# Substitutions in a minibinder against a Penaeus C-type lectin

The target was putative C-type lectin domain family 4 member G from Penaeus, possibly a single domain of it.

Target sequence: MRLTERPVLLDGLLSPPACSSPFAAIPMLEDLGCLYRSPTARNWNASREDCYRYGADLFVASTPEQFHVLKNHYYTANLRNVKWVGVIARNWLDGRLAVDVWNSGEPNGANDGTMCGVMVPSYLMDDRPCSNSYEYVCQANQTTT

Starting binder: NNVDDSGFTPEEREQRAAAAKFLMLVFFPKIRKRTGLDVPTAARLAIEAFRRIYGPFISDKVFRKGAKAFEEEIAQ

A model of the two together, with the target as the first chain:
């Protein structure tokens, strides 16, 4: 591939699959699915219900790498406020124990089902009371044509 | 804002490291897989893709140093 063809190749690499508004796939990070970052803060349950209105749910990382990649995307894009993700009682919403995604010393909250996972883009994940209000990330499957 | 001897703030050092990590662990291998390009060509394309997505959010100084750290690692 010659350097003179780089702009066309680059455009193709940066054209992720389409998502239904207001969701978008992040260029180069399409395996994270269609994502929506909320502009408002809600408690964890209300955040999940808002995702449901779009046919989505709170973000679930299929692997620890997906969490690290999304966290680093938000850090690098200067979107560093904390964000609810799909973790409650130390488990992802798909039932897997959340491992290899926690800040040092976390999770340190009570293990009684009242603690939810929050992404801290400058660090990793904390567990915090589900009753707290934060912005959140909804995830939907990508829609291809 | 505590500047070290290299002239980078703690935040700039973190941004530089994050850029290098993104280039090494995400952009470069994904571009290699999608394009089949050789190492030097895929590395240059990874840097340009990263610049296009994240350049508006980081200073040129931080970007250049992150990209240089990535290039040095690739040369190993």
């Amino acid at each position: 591939m010659r350097l003179t063809e780089r702009p066309v190749l680059l455009d193709g690499l940066l054209s992720p699959p389409a998502c239904s508004s207001p969701f978008a796939a992040i260029p180069m990070l399409e395996d994270l699915g269609c994502l929506y970052r909320s502009p408002t803060a809600r408690n964890w349950n209300a955040s999940r219900e808002d995702c449901y209105r779009y046919g989505a749910d709170l973000f679930v990382a299929s692997t620890p790498e997906q969490f690290h990649v999304l966290k680093n995307h938000y850090y690098t894009a200067n979107l560093r406020n904390v964000k609810w993700v799909g973790v409650i009682a130390r488990n992802w919403l798909d039932g897997r124990l959340a491992v290899d995604v926690w800040n040092s010393g976390e999770p340190n909250g009570a293990n009684d089902g009242t603690m939810c996972g929050v992404m801290v883009p400058s660090y990793l994940m904390d567990d915090r009371p589900c009753s707290n209000s934060y912005e959140y990330v909804c995830q939907a499957n990508q829609t291809t044509t | 804002n505590n500047v070290d001897d290299s002239g980078f703030t703690p935040e700039e050092r973190e941004q530089r490291a994050a850029a290098a990590k993104f280039l090494m662990l995400v952009f470069f291998p994904k571009i290699r897989k999608r394009t089949g390009l050789d190492v030097p060509t895929a590395a240059r394309l990874a840097i340009e893709a990263f610049r296009r997505i994240y350049g508006p959010f980081i200073s040129d100084k931080v970007f250049r140093k992150g990209a240089k750290a990535f290039e040095e690692e690739i040369a190993q």

All structures and effects reported here were predicted computationally, and binding was never measured.

## 1. Positions 11, 30 and 31

The first variant changed the binder's E to D at position 11, K to P at 30 and I to N at 31. E11 had paired with target R80, K30 with target D31, and I31 had packed against target L13 and M28. Predicted binding was sharply reduced, and no reliable pose emerged. Proline may have disrupted the first helix, although the substitutions could not be separated.

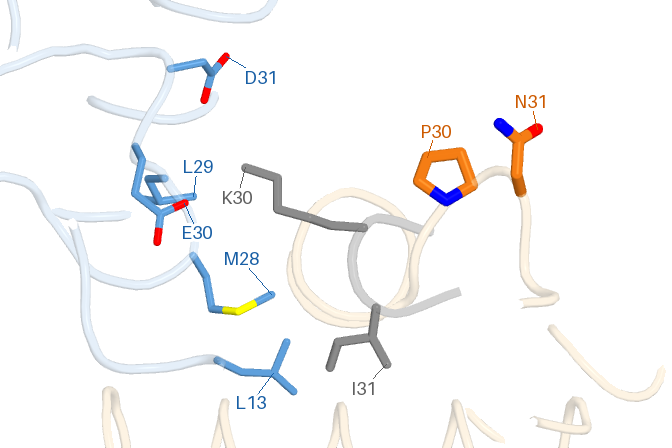
K to P at 30 and I to N at 31, overlaid on the earlier pose near target L13, M28 and D31 (old side chains gray, new orange, target blue). Only one of the repeated predictions is pictured each time, with dashes for its possible hydrogen bonds; the text goes by what most predictions agree on, which may be fewer bonds.

## 2. Position 27

The substitution F to K at position 27 replaced a ring lying against target M28. The modelled interaction became much weaker, with no dependable placement of the binder. A charge was probably poorly tolerated beside this nonpolar side chain.

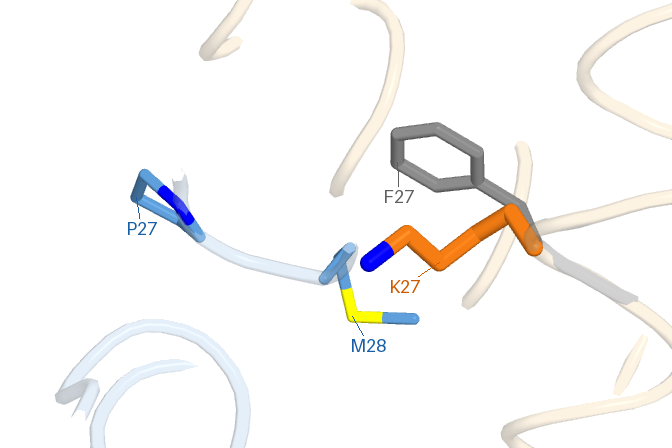
F to K at 27, overlaid on the earlier pose near target P27 and M28.

## 3. Positions 11, 27 and 57

This variant combined E to R at position 11, F to L at 27 and F to V at 57, residues that contacted target R80, M28 and A77, respectively. It scored below the starting design. The smaller side chains kept their partners, while R11 hydrogen-bonded to target N78 but placed a positive charge beside R80. Either repulsion or reduced packing could have been responsible.

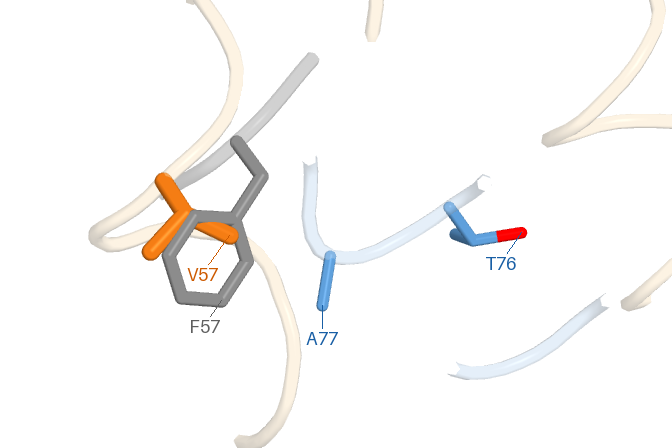
F to V at 57, with target T76 and A77.

## 4. Position 49

The substitution A to V at position 49 enlarged a second-helix residue that only grazed target L10 and L14. It was predicted to strengthen binding, and this variant became the working design. V49 reached target L13 and M28, probably filling space in a hydrophobic patch. Binder F22 and V26 also gained contact with target V69.

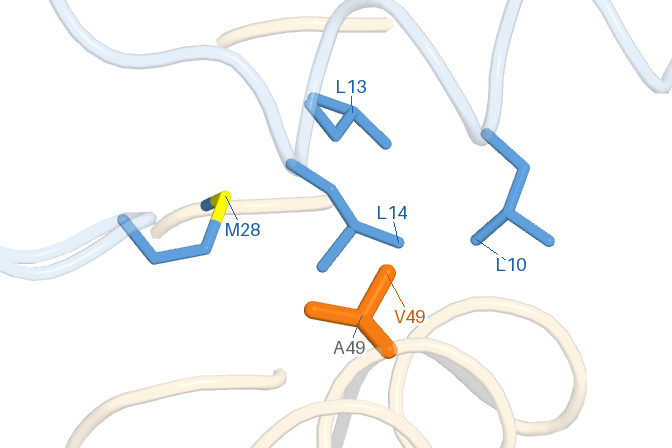
A to V at 49, with target L10, L13, L14 and M28.

## 5. Position 15

Binder Q15, in marginal contact with target Y75, N78 and R80, underwent the substitution Q to L at position 15. Predicted binding was reduced. Leucine packed against Y75, but binder F22 and V26 lost target V69, suggesting that the local gain came at a cost farther along the helix.

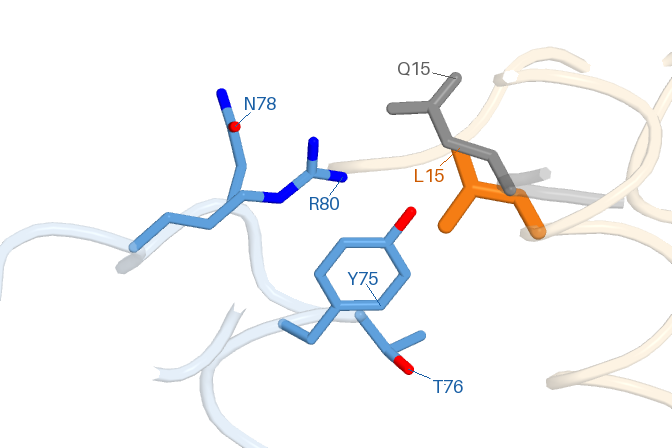
Q to L at 15, with target Y75, N78 and R80.

## 6. Position 27

The ring against target M28 was exchanged by the substitution F to M at position 27. The modelled interaction got weaker. Methionine still touched M28, so hydrophobicity alone seemed insufficient, and the shape of phenylalanine probably mattered.

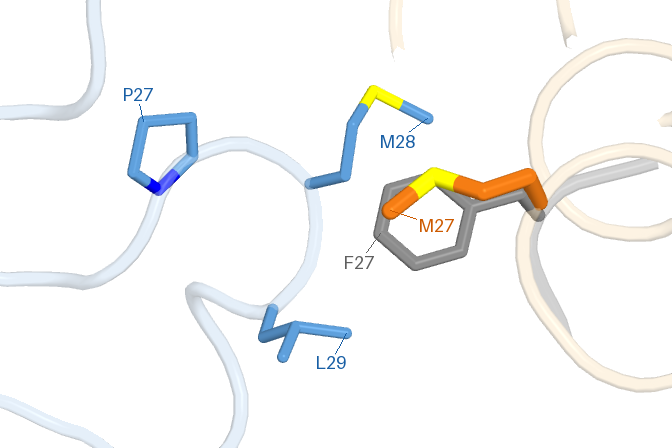
F to M at 27, with target P27, M28 and L29.

## 7. Positions 11, 45 and 50

The substitutions were E to D at position 11, L to Q at 45 and F to V at 50. E11 had paired with target R80, L45 had touched target L3, L9 and L13, and F50 had rested on target T76. Predicted binding was essentially unchanged, and the working design was kept. The pose shifted, and D11 and V50 made no lasting contacts. New hydrogen bonds from Q45 to the backbone of target V8 and L10 may have compensated.

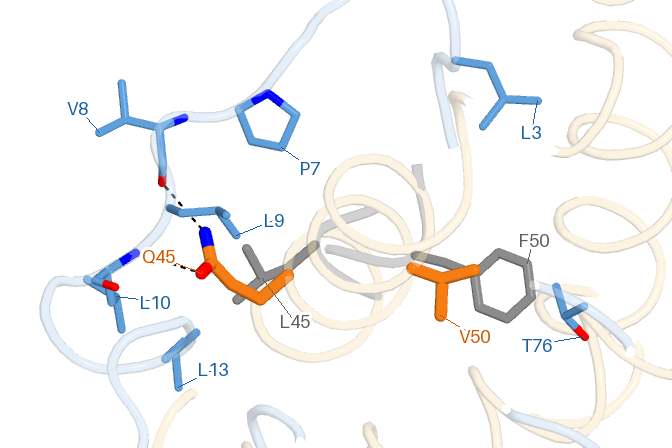
L to Q at 45 and F to V at 50, with target V8, L9, L10 and T76.

## 8. Positions 15, 26 and 27

This variant carried Q to R at position 15, V to E at 26 and F to Y at 27. Q15 had skimmed target Y75, while V26 and F27 had packed against target V69 and M28. It scored below the working design. R15 lay against Y75 and Y27 hydrogen-bonded to the backbone of target P27, but binder K30 lost its salt bridge to target D31. Placing charged E26 against nonpolar V69 was one possible cost.

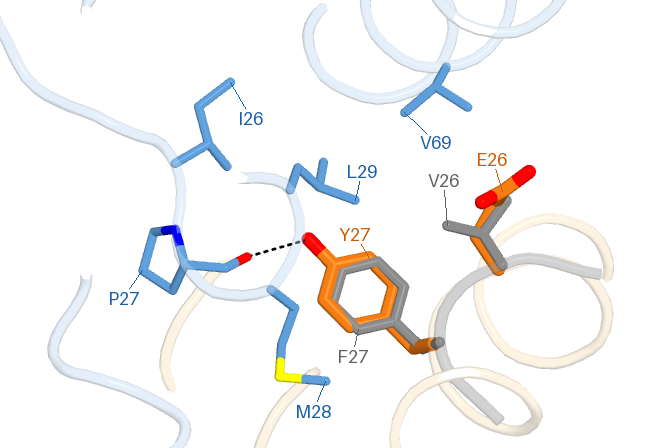
F to Y at 27 and V to E at 26, with target P27, M28, L29 and V69.

## 9. Position 40

The substitution P to A at position 40 altered a second-helix residue with no persistent target contact. Predicted binding stayed about level, and the variant was not adopted. Alanine likewise remained clear of the target.

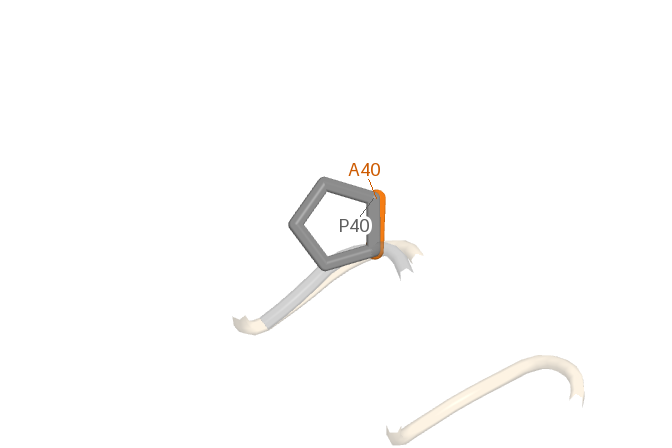
P to A at 40, with no target residue near enough to draw.

## 10. Positions 50, 57 and 62

Here the substitutions were F to L at position 50, F to K at 57 and V to I at 62. F50 had touched target T76, F57 had contacted target A77 and N78, and V62 had no regular partner. The variant scored far below the working design. L50 lost T76, K57 kept A77 but not the backbone hydrogen bond to N78, and I62 made no contact. Removing both rings may have undermined this edge of the interface.

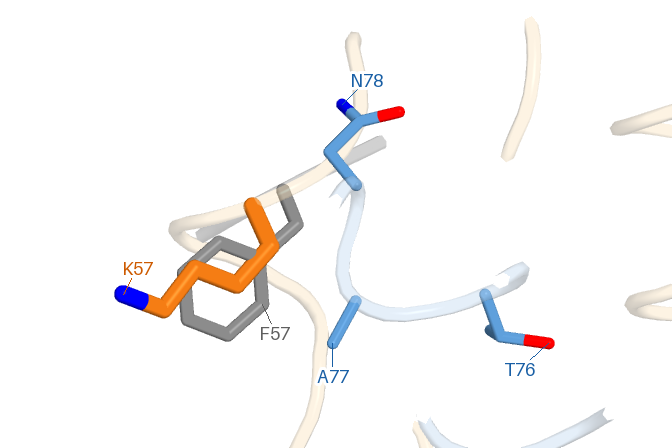
F to K at 57, with target T76, A77 and N78.

## 11. Position 53

The substitution I to E at position 53 replaced a side chain packed against target L14 and P27. It was predicted to weaken binding greatly. Glutamate retained only P27, and holding a carboxylate in this hydrophobic patch was probably costly.

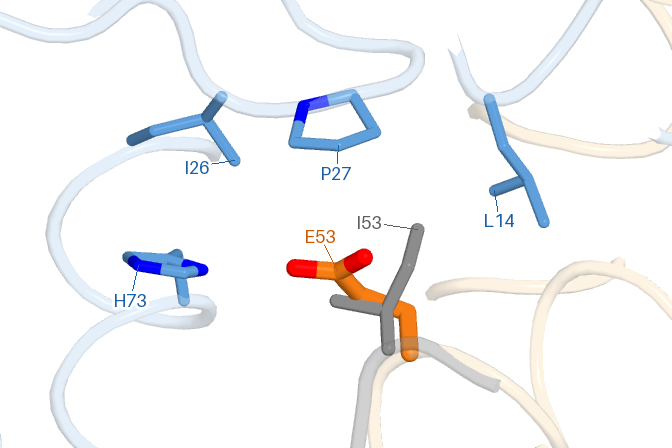
I to E at 53, with target L14, I26, P27 and H73.

## 12. Position 58

A loop residue resting on target T76 was changed from I to Y at position 58. Predicted binding declined. Tyrosine kept that contact, but neighboring binder F57 lost its backbone hydrogen bond to target N78, so the bulkier ring may have displaced this segment.

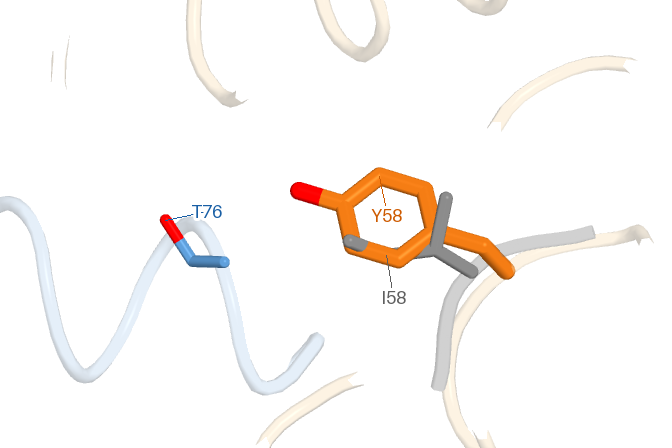
I to Y at 58, with target T76.

## 13. Positions 15, 29 and 32

The variant combined Q to R at position 15, P to R at 29 and R to K at 32. Q15 had lightly touched target Y75, N78 and R80, and the other two had no stable partners. Predicted binding improved, and all three substitutions entered the working design. R15 packed against target Y75 and Y123, R29 formed a salt bridge with target E65, and K32 remained free. Binder R16 also gained hydrogen bonds to target N78 and the Y75 backbone. The new charge pair and the removal of a helical proline may both have helped, but neither was tested alone.

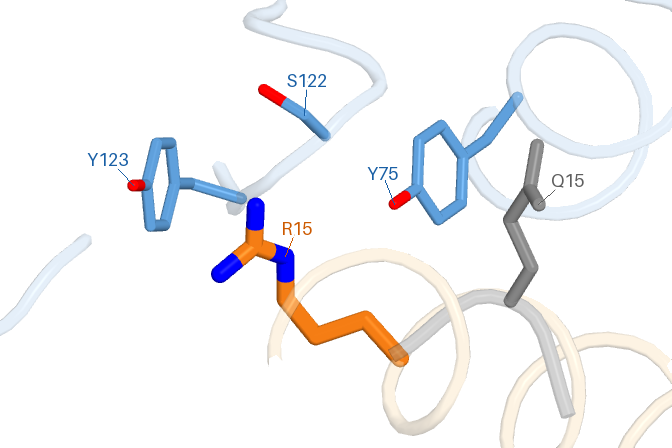
Q to R at 15, with the previous binder overlaid on the new pose near target Y75, S122 and Y123.

## 14. Position 20

The substitution A to Q at position 20 lengthened a residue that just reached target T76. The modelled interaction was about as strong as before, and A20 was retained. Glutamine made similarly slight contact, apparently adding little.

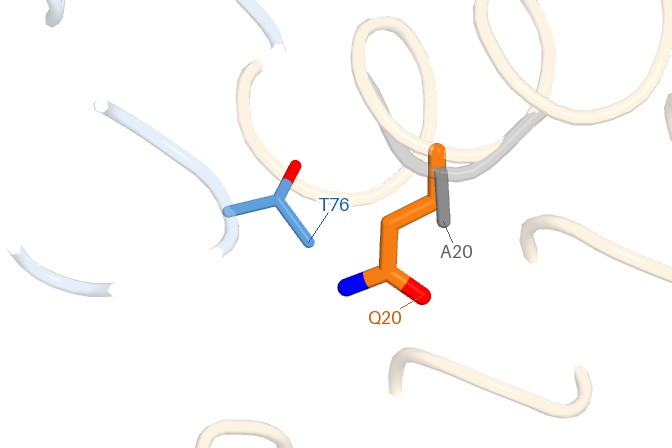
A to Q at 20, with target T76.

## 15. Position 15

The side chain against target Y75 and Y123 was changed from R to W at position 15. The variant scored about level with the working design, which kept R15. Tryptophan touched only Y75, suggesting that neither the positive charge nor the Y123 contact was essential.

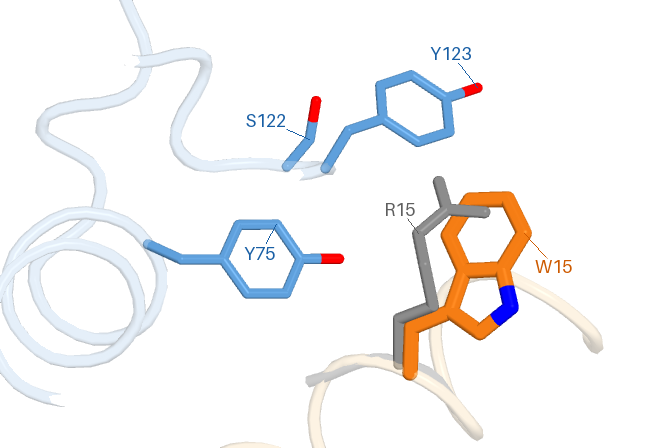
R to W at 15, with target Y75, S122 and Y123.

## 16. Positions 8, 9 and 57

The substitutions were F to W at position 8, T to S at 9 and F to N at 57. F8 had rested on target R80, T9 had no partner, and F57 had contacted target A77 and N78. Predicted binding hardly moved, and none was carried forward. W8 only brushed N78 and S9 remained free. N57 preserved both the A77 contact and the backbone hydrogen bond to N78, so a ring appeared dispensable there.

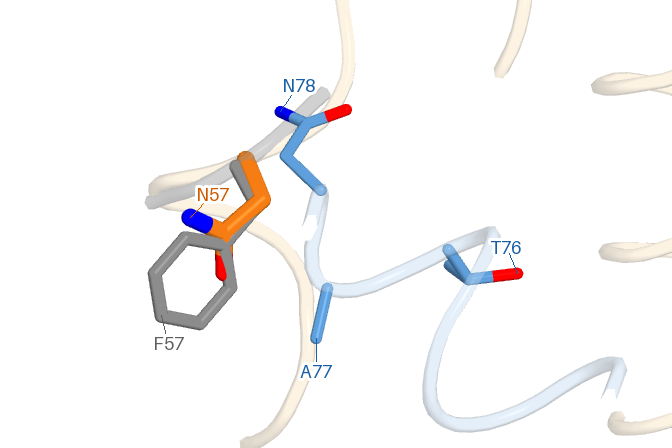
F to N at 57, with target T76, A77 and N78.

## 17. Positions 19, 37 and 50

This variant introduced A to M at position 19, L to T at 37 and F to V at 50. A19 had faced target N72 and Y75, L37 target M1, and F50 target T76. The modelled interaction weakened. M19 kept the same partners, whereas T37 and V50 lost theirs. Reduced packing was a plausible cause, although V50 had been tolerated in variant 7.

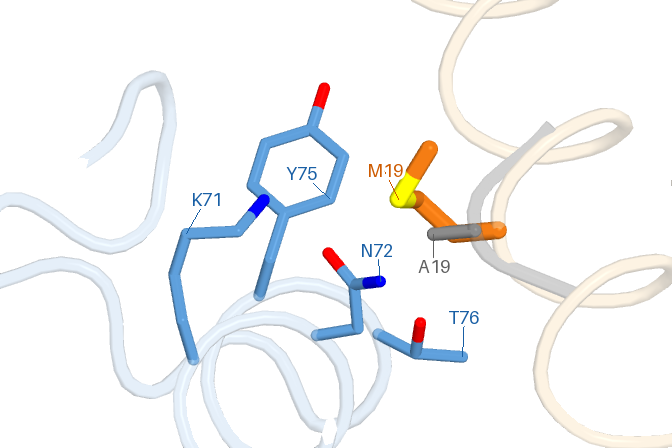
A to M at 19, with target K71, N72, Y75 and T76.

## 18. Position 44

The substitution R to Q at position 44 removed a charge that had no consistent target contact in the working design. Predicted binding was effectively unchanged, and R44 stayed. Glutamine only grazed target R6, consistent with a peripheral position.

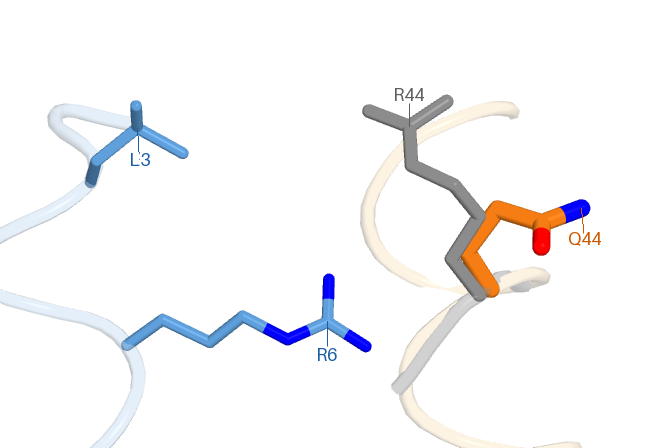
R to Q at 44, with target L3 and R6.

## 19. Positions 15, 23 and 54

The substitutions were R to Y at position 15, L to H at 23 and Y to Q at 54. R15 had touched target Y75 and Y123, and L23 target N72. Y54 had hydrogen-bonded to target H73 and packed against H73, T76 and A77. Predicted binding fell steeply. Y15 and H23 both gained hydrogen bonds, while Q54 kept its bond to H73 but packed only against T76. Lost aromatic packing or burial of polar H23 may have outweighed those gains.

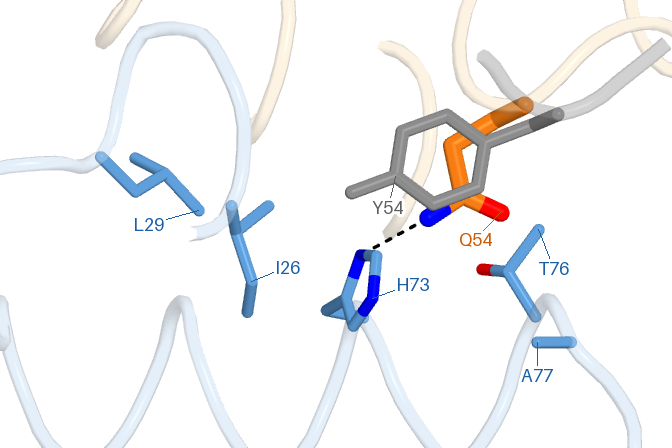
Y to Q at 54, with target H73, T76 and A77.

## Final design and target preferences

The best design was variant 13, which scored far above the starting binder and had a confidently predicted interface. It carried Q to R at position 15, P to R at 29, R to K at 32 and A to V at 49.

Final sequence: NNVDDSGFTPEERERRAAAAKFLMLVFFRKIKKRTGLDVPTAARLAIEVFRRIYGPFISDKVFRKGAKAFEEEIAQ

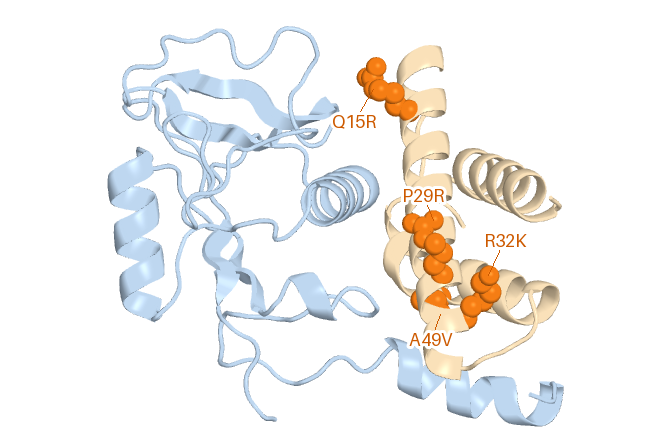
The final complex, with the target pale blue, the binder pale orange and side chains differing from the start as orange spheres.

The predictions favored nonpolar side chains against target L10, L13, L14, P27 and M28, supplied by binder F27, I31, V49 and I53. Single substitutions gave the clearest evidence: valine was preferred to alanine at 49, phenylalanine to methionine at 27, and lysine at 27 or glutamate at 53 was strongly disfavored.

Along target V69 to A77, the best model used binder F22, L23, V26 and Y54 for packing, with Y54 also hydrogen-bonding to H73. Against target Y75, binder position 15 accepted arginine or tryptophan, while leucine was disfavored relative to glutamine. Charge pairs bordered these patches, joining binder E12, R29, K30 and R34 to target R80, E65, D31 and E30, respectively, although none was tested in isolation.

Binder positions 20, 40 and 44 tolerated the substitutions tried. Overall, the predictions argued against charges within the hydrophobic patch, tyrosine at 58 and, less certainly, proline at 30 or giving up the ring at 54 in exchange for polar contacts.